User: The target is the periplasmic heavy metal sensor from Betaproteobacteria, and the binder is a 63-residue minibinder.
Target sequence: MKHSSTSCIRILALLGLASAFAADMPYAGQQTRAIKALSDQEVSDYVEGRGMGSSKAAELNHYPGPAHVLADSSRLQLTDRQKAETQSVFDAMSAVAKRSGAAIVAKEAELDALYAGGQAAPGAIKDLVTELARLQAEFRYAHLSAHLAMRTILTPEQISRYDEMRGYAAMAPSSSSSTEPAPAYQHVHH
Starting binder: MLLSLLRFLKNPNATPLIALAILQQAEDNKGPEAKELRKQLKKFFEERKDDELARRIYKKYFQ

Computed backbone of the complex, before any changes:
Amino acid sequence: MKHSSTSCIRILALLGLASAFAADMPYAGQQTRAIKALSDQEVSDYVEGRGMGSSKAAELNHYPGPAHVLADSSRLQLTDRQKAETQSVFDAMSAVAKRSGAAIVAKEAELDALYAGGQAAPGAIKDLVTELARLQAEFRYAHLSAHLAMRTILTPEQISRYDEMRGYAAMAPSSSSSTEPAPAYQHVHH
Amino acid sequence: MLLSLLRFLKNPNATPLIALAILQQAEDNKGPEAKELRKQLKKFFEERKDDELARRIYKKYFQ
Repeated sequence: MKHSSTSCIRILALLGLASAFAADMPYAGQQTRAIKALSDQEVSDYVEGRGMGSSKAAELNHYPGPAHVLADSSRLQLTDRQKAETQSVFDAMSAVAKRSGAAIVAKEAELDALYAGGQAAPGAIKDLVTELARLQAEFRYAHLSAHLAMRTILTPEQISRYDEMRGYAAMAPSSSSSTEPAPAYQHVHH
Repeated sequence: MLLSLLRFLKNPNATPLIALAILQQAEDNKGPEAKELRKQLKKFFEERKDDELARRIYKKYFQ
């Protein structure tokens, strides 16, 4: 995905430079998309079953996600059994998320083509968006339920360590937390 | 589903990744509409031999 950092820079520059008089054009450029409602990145994320922020309610409330837990299994000191169980949770989540994600993309393509072909009608639109809502619920639940399952696999200390590694540990608003080098900041150089 | 998706596949901006997502919806359906959709998807990928993703999808699903 990095996908032409140049393209992202161009989009940001247009928004930044043009904003003096053109802040009202939030969709400019998107009219050339294959599915106008989805960026290329969103299509890729859906097809690959990536969470896209759909699990924030779990992730930010001390329910770690299986993907990040697997990526950090060594630093989290997962046992072999915990690794296997986490892999199983991830695989089950990924299978459902990839299926529902691909279905979402196809249904968004249907919706786009319906309007583009001049065939949009109230009943057809309602049916399509109702099915999209069902698919979105399935996609989101696949991720949220995987985070729920992770809570049963990890110990409270592992969950706390996860939150620290991800930057979710609460910081007191006292002025000192950012000025004192933490022991981990010494890098241990390993 | 079918007429809209068939029209979508004629969209010049349609990409192999979107076509793959559509193909995956048709794989488990044996009806005549899904059969026609798979036929048009096969043609879609055959016409894009210069695209590596399209070649991989064609090989996986149609060979």

Reply: The structures and the binding outcomes here are all computed predictions of interface quality; no experiment stands behind them.

User: The first variant combines p.Leu17Thr and p.Ala21Glu, both on the binder's second helix. How does it fare?

Reply: It is predicted to bind far more weakly, so the starting design stays the current lead. There, binder Leu17 lies against target Val43, Ser44 and Val47, while binder Ala21 fits against target Ala102 and Val105. With both swaps, the model no longer places the binder reliably. A likely reason is that a polar Thr and a charged Glu are poor matches for mostly nonpolar surroundings, but the pair can't be separated.

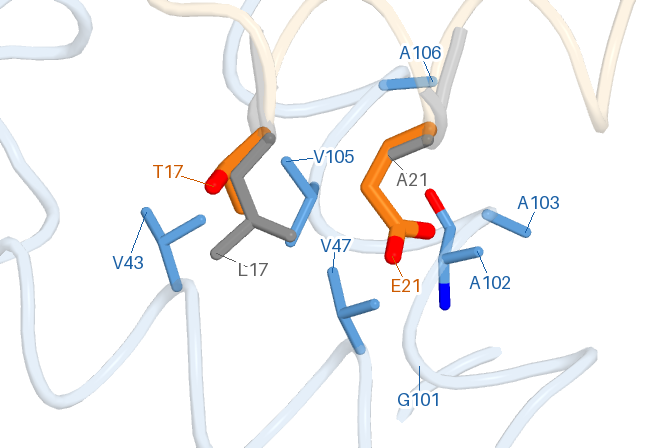
p.Leu17Thr and p.Ala21Glu near target Val43, Val47, Ala102 and Val105, laid onto the earlier pose, with old side chains gray, new ones orange and target residues blue. The close-ups each come from a single predicted structure, whose polar contacts are dashed; only those that persist from model to model count as bonds in the text.

User: Next, p.Ala14Lys in the loop between the helices, with p.Gln25Phe further along helix 2?

Reply: The modelled interaction gets much weaker, and the lead is unchanged. Binder Ala14 has only a marginal contact with target Ala34, whereas binder Gln25 rests on target Ala103 and Ala106. No dependable placement survives the two swaps. Lys14 may be costly because it brings a charge towards nonpolar Ala34, though Phe25 could equally be at fault.

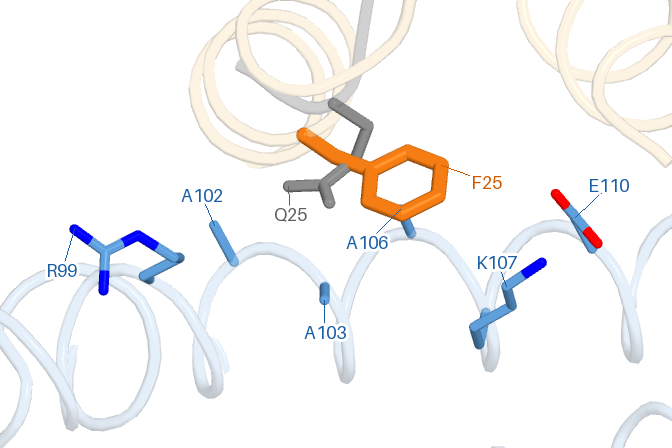
p.Gln25Phe beside target Ala103, Ala106 and Lys107.

User: What about p.Leu5Arg on helix 1 together with p.Ala14Glu in the loop?

Reply: This variant is predicted to destabilize the complex severely, so it is not kept. Binder Leu5 touches target Ala109 and Glu110 in the current lead. Arg5 could in principle attract the negative Glu110, yet the model finds no reliable position for this binder. Perhaps the charge at position 5 is a poor substitute for a nonpolar side chain beside Ala109; Glu14 is a second suspect.

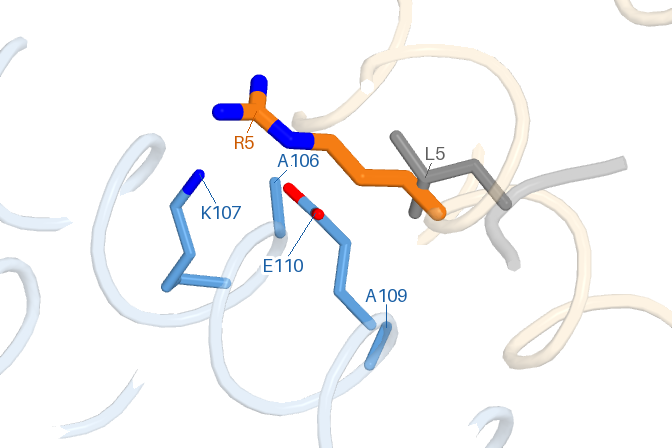
p.Leu5Arg near target Ala109 and Glu110, laid onto the earlier design's pose.

User: And p.Phe8Leu on helix 1 with p.Gln24Val on helix 2?

Reply: Predicted binding is weaker, plainly but not drastically, and the lead stands. Binder Phe8 spans target Ala34, Ile35, Ala109 and Ala113; Leu8 keeps only Ala34 and Ile35. Val24 does gain a firmer contact with target Ala102, but binder Leu17 loses Val43 and Val47. The smaller Leu side chain probably fills less of the groove that Phe8 occupied, though the joint result doesn't prove it.

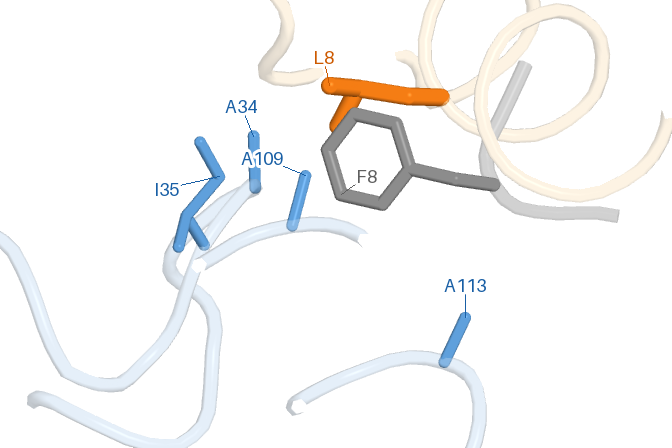
p.Phe8Leu among target Ala34, Ile35, Ala109 and Ala113.

User: Now p.Ser4Gln on helix 1 and p.Gln25Tyr on helix 2?

Reply: The modelled interaction gets stronger, and both swaps carry forward. Binder Ser4 met only target Glu110; Gln4 also reaches Ala113 and Leu114, and its side chain hydrogen-bonds to the backbone of Leu114. Tyr25 keeps the old contacts with target Ala103 and Ala106 and adds Lys107, including a hydrogen bond. The longer, polar-capable side chains plausibly help by adding these bonds, but which swap matters more is unknown.

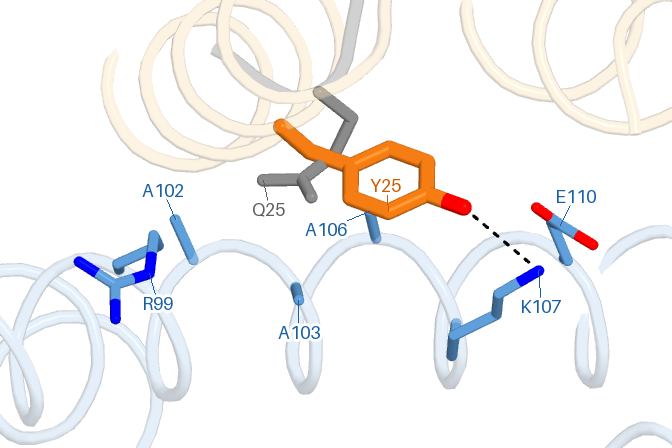
p.Gln25Tyr beside target Ala103, Ala106 and Lys107.

User: Onto that lead, p.Asn11Val in the loop and p.Ala21Ile on helix 2?

Reply: The result is a large predicted loss of binding, so neither swap is kept. Binder Asn11 has slight contact with target Ala34 and Lys36, and binder Ala21 sits against target Ala102 and Val105. The variant has no trustworthy modelled placement. Ile21 is nonpolar like its neighbors, so size is the likelier problem there: the bulkier side chain may not fit. Val11 could also contribute.

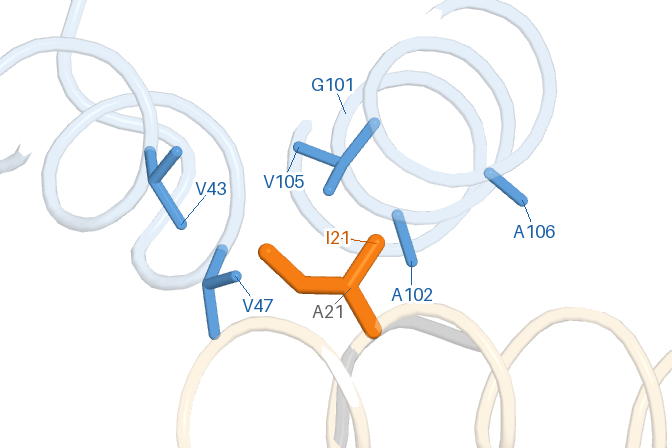
p.Ala21Ile near target Ala102 and Val105, laid onto the earlier design's pose.

User: Does p.Phe8Leu do any better alongside p.Ile18Ala on helix 2?

Reply: No, it is again predicted to bind more weakly, and the current lead remains. Leu8 gives up target Ala109 while keeping Ala34 and Ile35. Ala18 leaves only faint contact with target Ile35 and Val43, where Ile18 had rested firmly. Binder Leu5 picks up Ala106 and Ala109, but Gln4 loses Glu110 and Ala113. Both swaps shorten nonpolar side chains, which probably thins the contact surface.

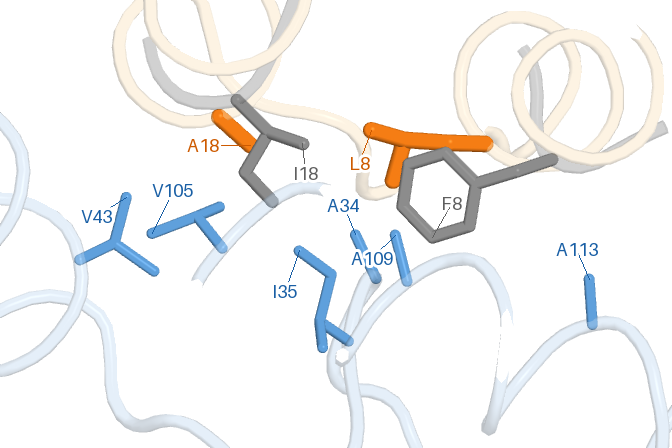
p.Phe8Leu and p.Ile18Ala near target Ala34, Ile35, Val43 and Ala109.

User: Then p.Leu5Tyr on helix 1 with p.Asn13Gln in the loop?

Reply: This one is predicted to destabilize the complex, by a clear margin, and is dropped. Tyr5 actually gains: it touches target Ala106 and hydrogen-bonds to that residue's backbone and to Glu110. Against that, binder Asn13 had a side-chain hydrogen bond to the backbone of target Thr32, and Gln13 keeps only the contact with Ala34. Gln4 also loses its bond to Leu114. The lost bonds may outweigh the new ones.

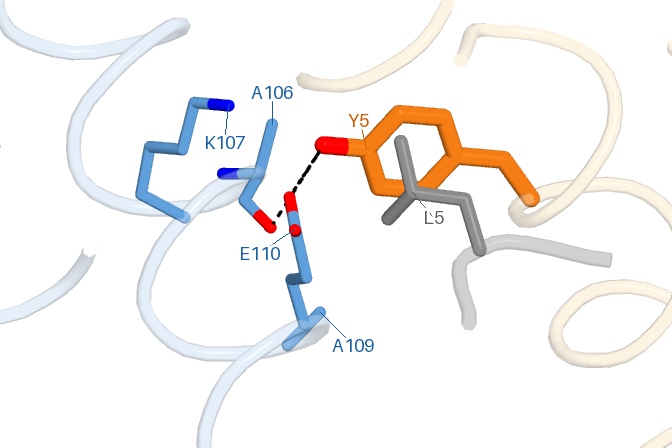
p.Leu5Tyr near target Ala106 and Glu110.

User: Suppose p.Leu5Tyr comes with p.Leu17Phe on helix 2 instead?

Reply: The modelled interaction gets far weaker, so the lead holds. Tyr5 reaches target Ala106 and hydrogen-bonds to Glu110, but Gln4 again loses its bond to the backbone of Leu114. Binder Leu17 had met target Val43, Ser44 and Val47; Phe17 drops Val43 and touches Glu48 instead. The larger ring may be too big for the spot Leu17 filled, although Tyr5 shares the blame.

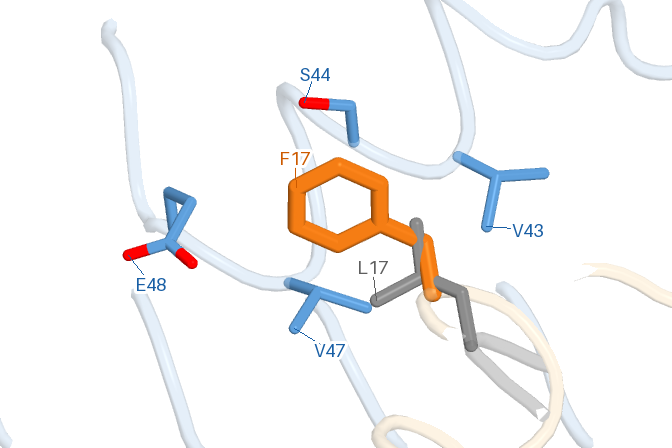
p.Leu17Phe near target Val43, Ser44, Val47 and Glu48.

User: How about p.Leu5Phe, paired with p.Leu20Asn on helix 2?

Reply: Predicted binding drops sharply, and nothing carries forward. Phe5 retains target Glu110 and adds Ala106, while binder Ile18 gains Val105. Binder Leu20 had only a light touch on target Val47, and Asn20 has no stable contact at all. That small loss doesn't account for so large a fall; the contacts leave the result largely unexplained.

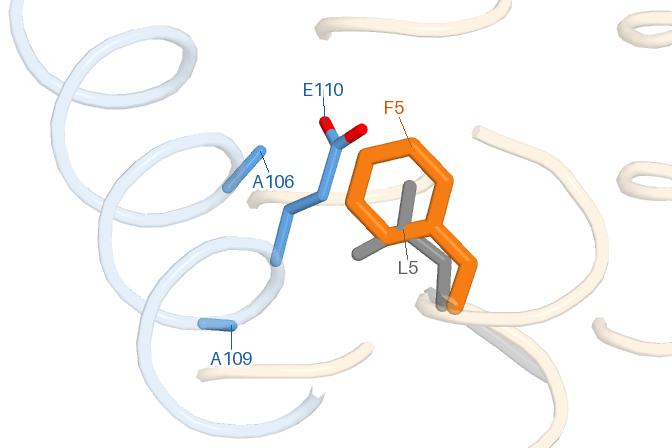
p.Leu5Phe near target Ala106, Ala109 and Glu110.

User: Next, p.Leu17Met and p.Asp28Glu, both on helix 2?

Reply: It is predicted to bind more tightly, and both swaps join the current lead. Met17 stays against target Val43 and Val47, giving up Ser44. Glu28 keeps the contact Asp28 had with target Arg99, and binder Leu5 now reaches Ala106 too. Each swap preserves the character of the original, nonpolar at 17 and negative at 28, which probably suits the surroundings. Their separate contributions aren't known.

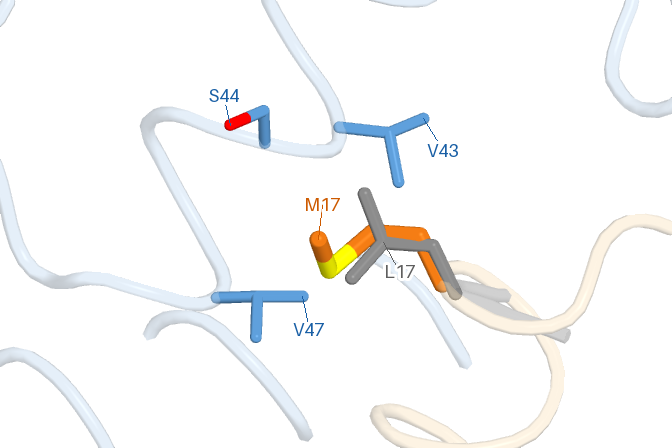
p.Leu17Met near target Val43, Ser44 and Val47.

User: With that as the lead, p.Arg7Tyr on helix 1 and p.Ile22Ala on helix 2?

Reply: The complex is predicted to be strongly destabilized, so the lead is unchanged. Tyr7 holds the same target neighbors as Arg7, Ala113 and Gly117. Binder Ile22 had rested on target Ala106, and Ala22 loses steady contact with the target. That missing nonpolar contact is a plausible cause, but a cost from Tyr7 can't be excluded.

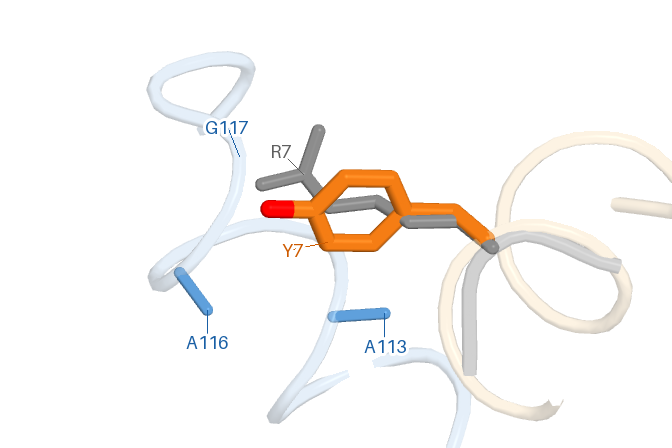
p.Arg7Tyr beside target Ala113 and Gly117.

User: What follows from p.Met1Ser at the start of the chain and p.Ile18Glu on helix 2?

Reply: The modelled interaction gets much stronger, and both swaps are kept. Met1 had only grazed target Glu110; Ser1 forms a hydrogen bond to it through its own backbone. Glu18 still lies against target Ile35 and Val43, as Ile18 did, but its negative charge comes close to target Asp40, which should repel it. The new bond may help, yet the contacts don't explain a gain this large, nor which swap delivers it.

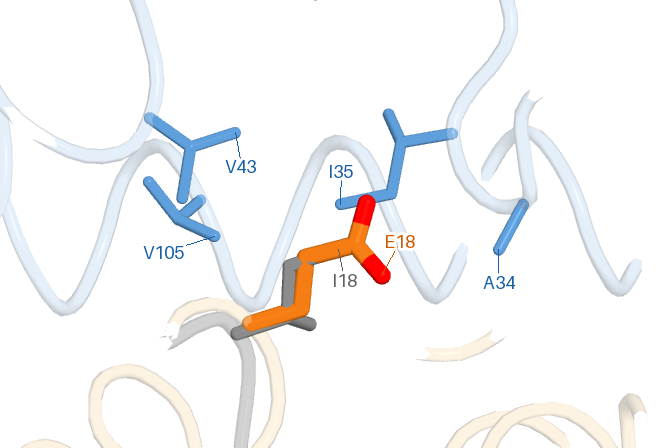
p.Ile18Glu near target Ile35 and Val43.

User: Can helix 2 take two aromatics, p.Gln24Tyr and p.Glu28Trp?

Reply: Not in this pairing: predicted binding falls steeply, and the lead stays put. Tyr24 makes fuller contact with target Val47 and Ala102 than Gln24 did. Trp28 touches Lys98, Arg99 and Ala102, where Glu28 met Arg99 alone. So contact increases while the outcome worsens. One plausible cost is the loss of Glu28's negative charge beside positively charged Arg99.

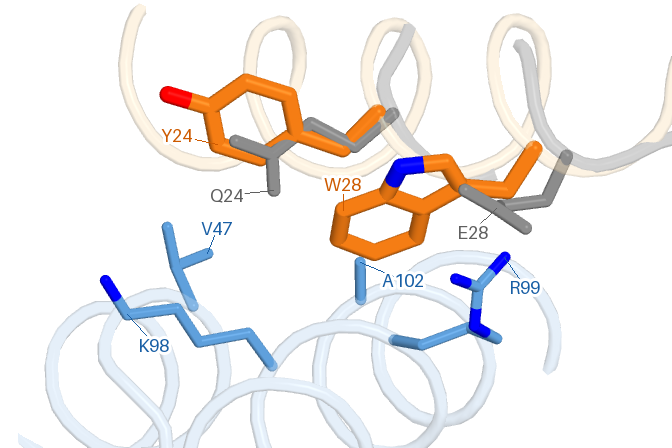
p.Gln24Tyr and p.Glu28Trp near target Val47, Lys98, Arg99 and Ala102.

User: And p.Leu5Tyr once more, now with p.Glu18Tyr?

Reply: This variant is predicted to bind far more weakly and is set aside. Tyr5 keeps target Ala106 and Glu110 and adds a hydrogen bond to Glu110. Tyr18 moves away from the like charge of Asp40, but trades Val43 for Ala34 while keeping Ile35. Gln4 loses Ala113 and Leu114, including its backbone bond there. That loss may be part of the cost; the swaps' individual effects remain unresolved.

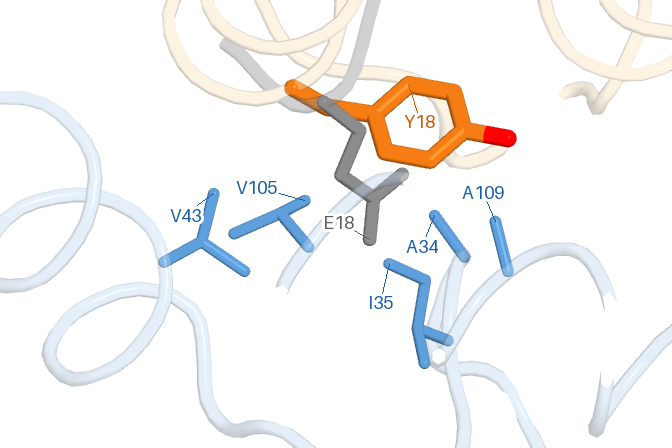
p.Glu18Tyr near target Ala34, Ile35 and Val43.

User: Lastly, p.Ala21Leu with p.Gln24Tyr on helix 2?

Reply: The modelled interaction gets much weaker, and the lead survives intact. Binder Ala21 fits against target Ala102 and Val105, while Gln24 makes light contact with Val47 and Ala102. With the two larger side chains, the model cannot settle on a placement. Crowding at position 21 is a reasonable inference, since Leu is nonpolar but much bigger than Ala; Tyr24 may add to it.

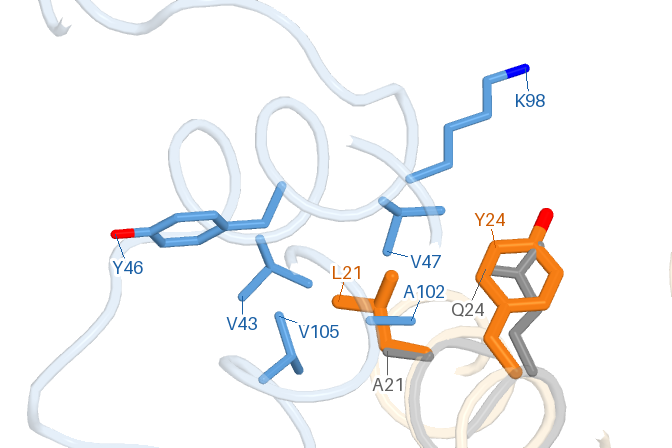
p.Ala21Leu and p.Gln24Tyr near target Val47, Ala102 and Val105, laid onto the earlier design's pose.

User: Which design is best overall, then?

Reply: The lead set by p.Met1Ser and p.Ile18Glu, which also carries p.Ser4Gln, p.Leu17Met, p.Gln25Tyr and p.Asp28Glu. It is predicted to bind far more tightly than the start.
Best design: SLLQLLRFLKNPNATPMEALAILQYAEENKGPEAKELRKQLKKFFEERKDDELARRIYKKYFQ

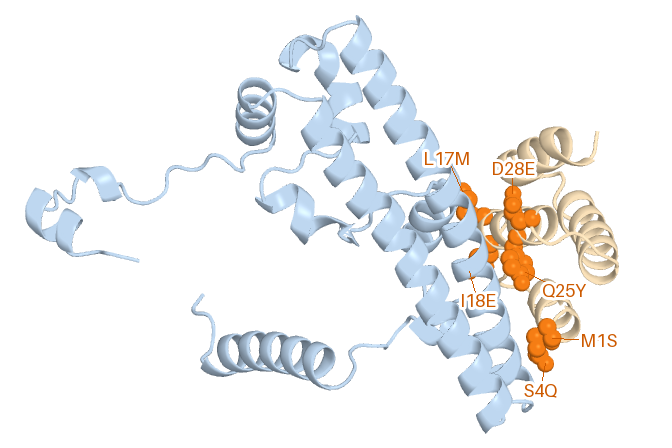
The whole complex, target pale blue and binder pale orange, with the side chains changed from the start shown as orange spheres.

User: So what does this target want from a binder?

Reply: The predictions favor a mostly nonpolar core with polar contacts around it. On helix 1, Phe8 looks worth keeping against target Ala34, Ile35 and Ala109, since both variants with Leu8 weaken. Leu5 is also the safer choice: Arg, Tyr and Phe all appear in losing variants, though always with a partner swap.

On helix 2, position 17 favors a flexible, medium-sized nonpolar side chain, Leu or Met, against Val43 and Val47. Position 21 favors small Ala beside Ala102 and Val105; Glu, Ile and Leu all coincide with large losses. Ile22 is best left on Ala106, with the caution that its only test was a paired one.

Around that core, Gln4 and Tyr25 offer hydrogen bonds to Leu114's backbone and Lys107, and a negative side chain at 28 suits Arg99. Asn13 is worth retaining for its bond to Thr32's backbone. Glu18 belongs to the best design, but its closeness to Asp40 makes it a puzzle rather than a rule.

What to avoid is charge at position 14, bulk at 21, and the assumption that more contact means better binding: several variants gain contacts and still weaken. Most of these lessons come from paired swaps, so testing each one singly would sharpen them.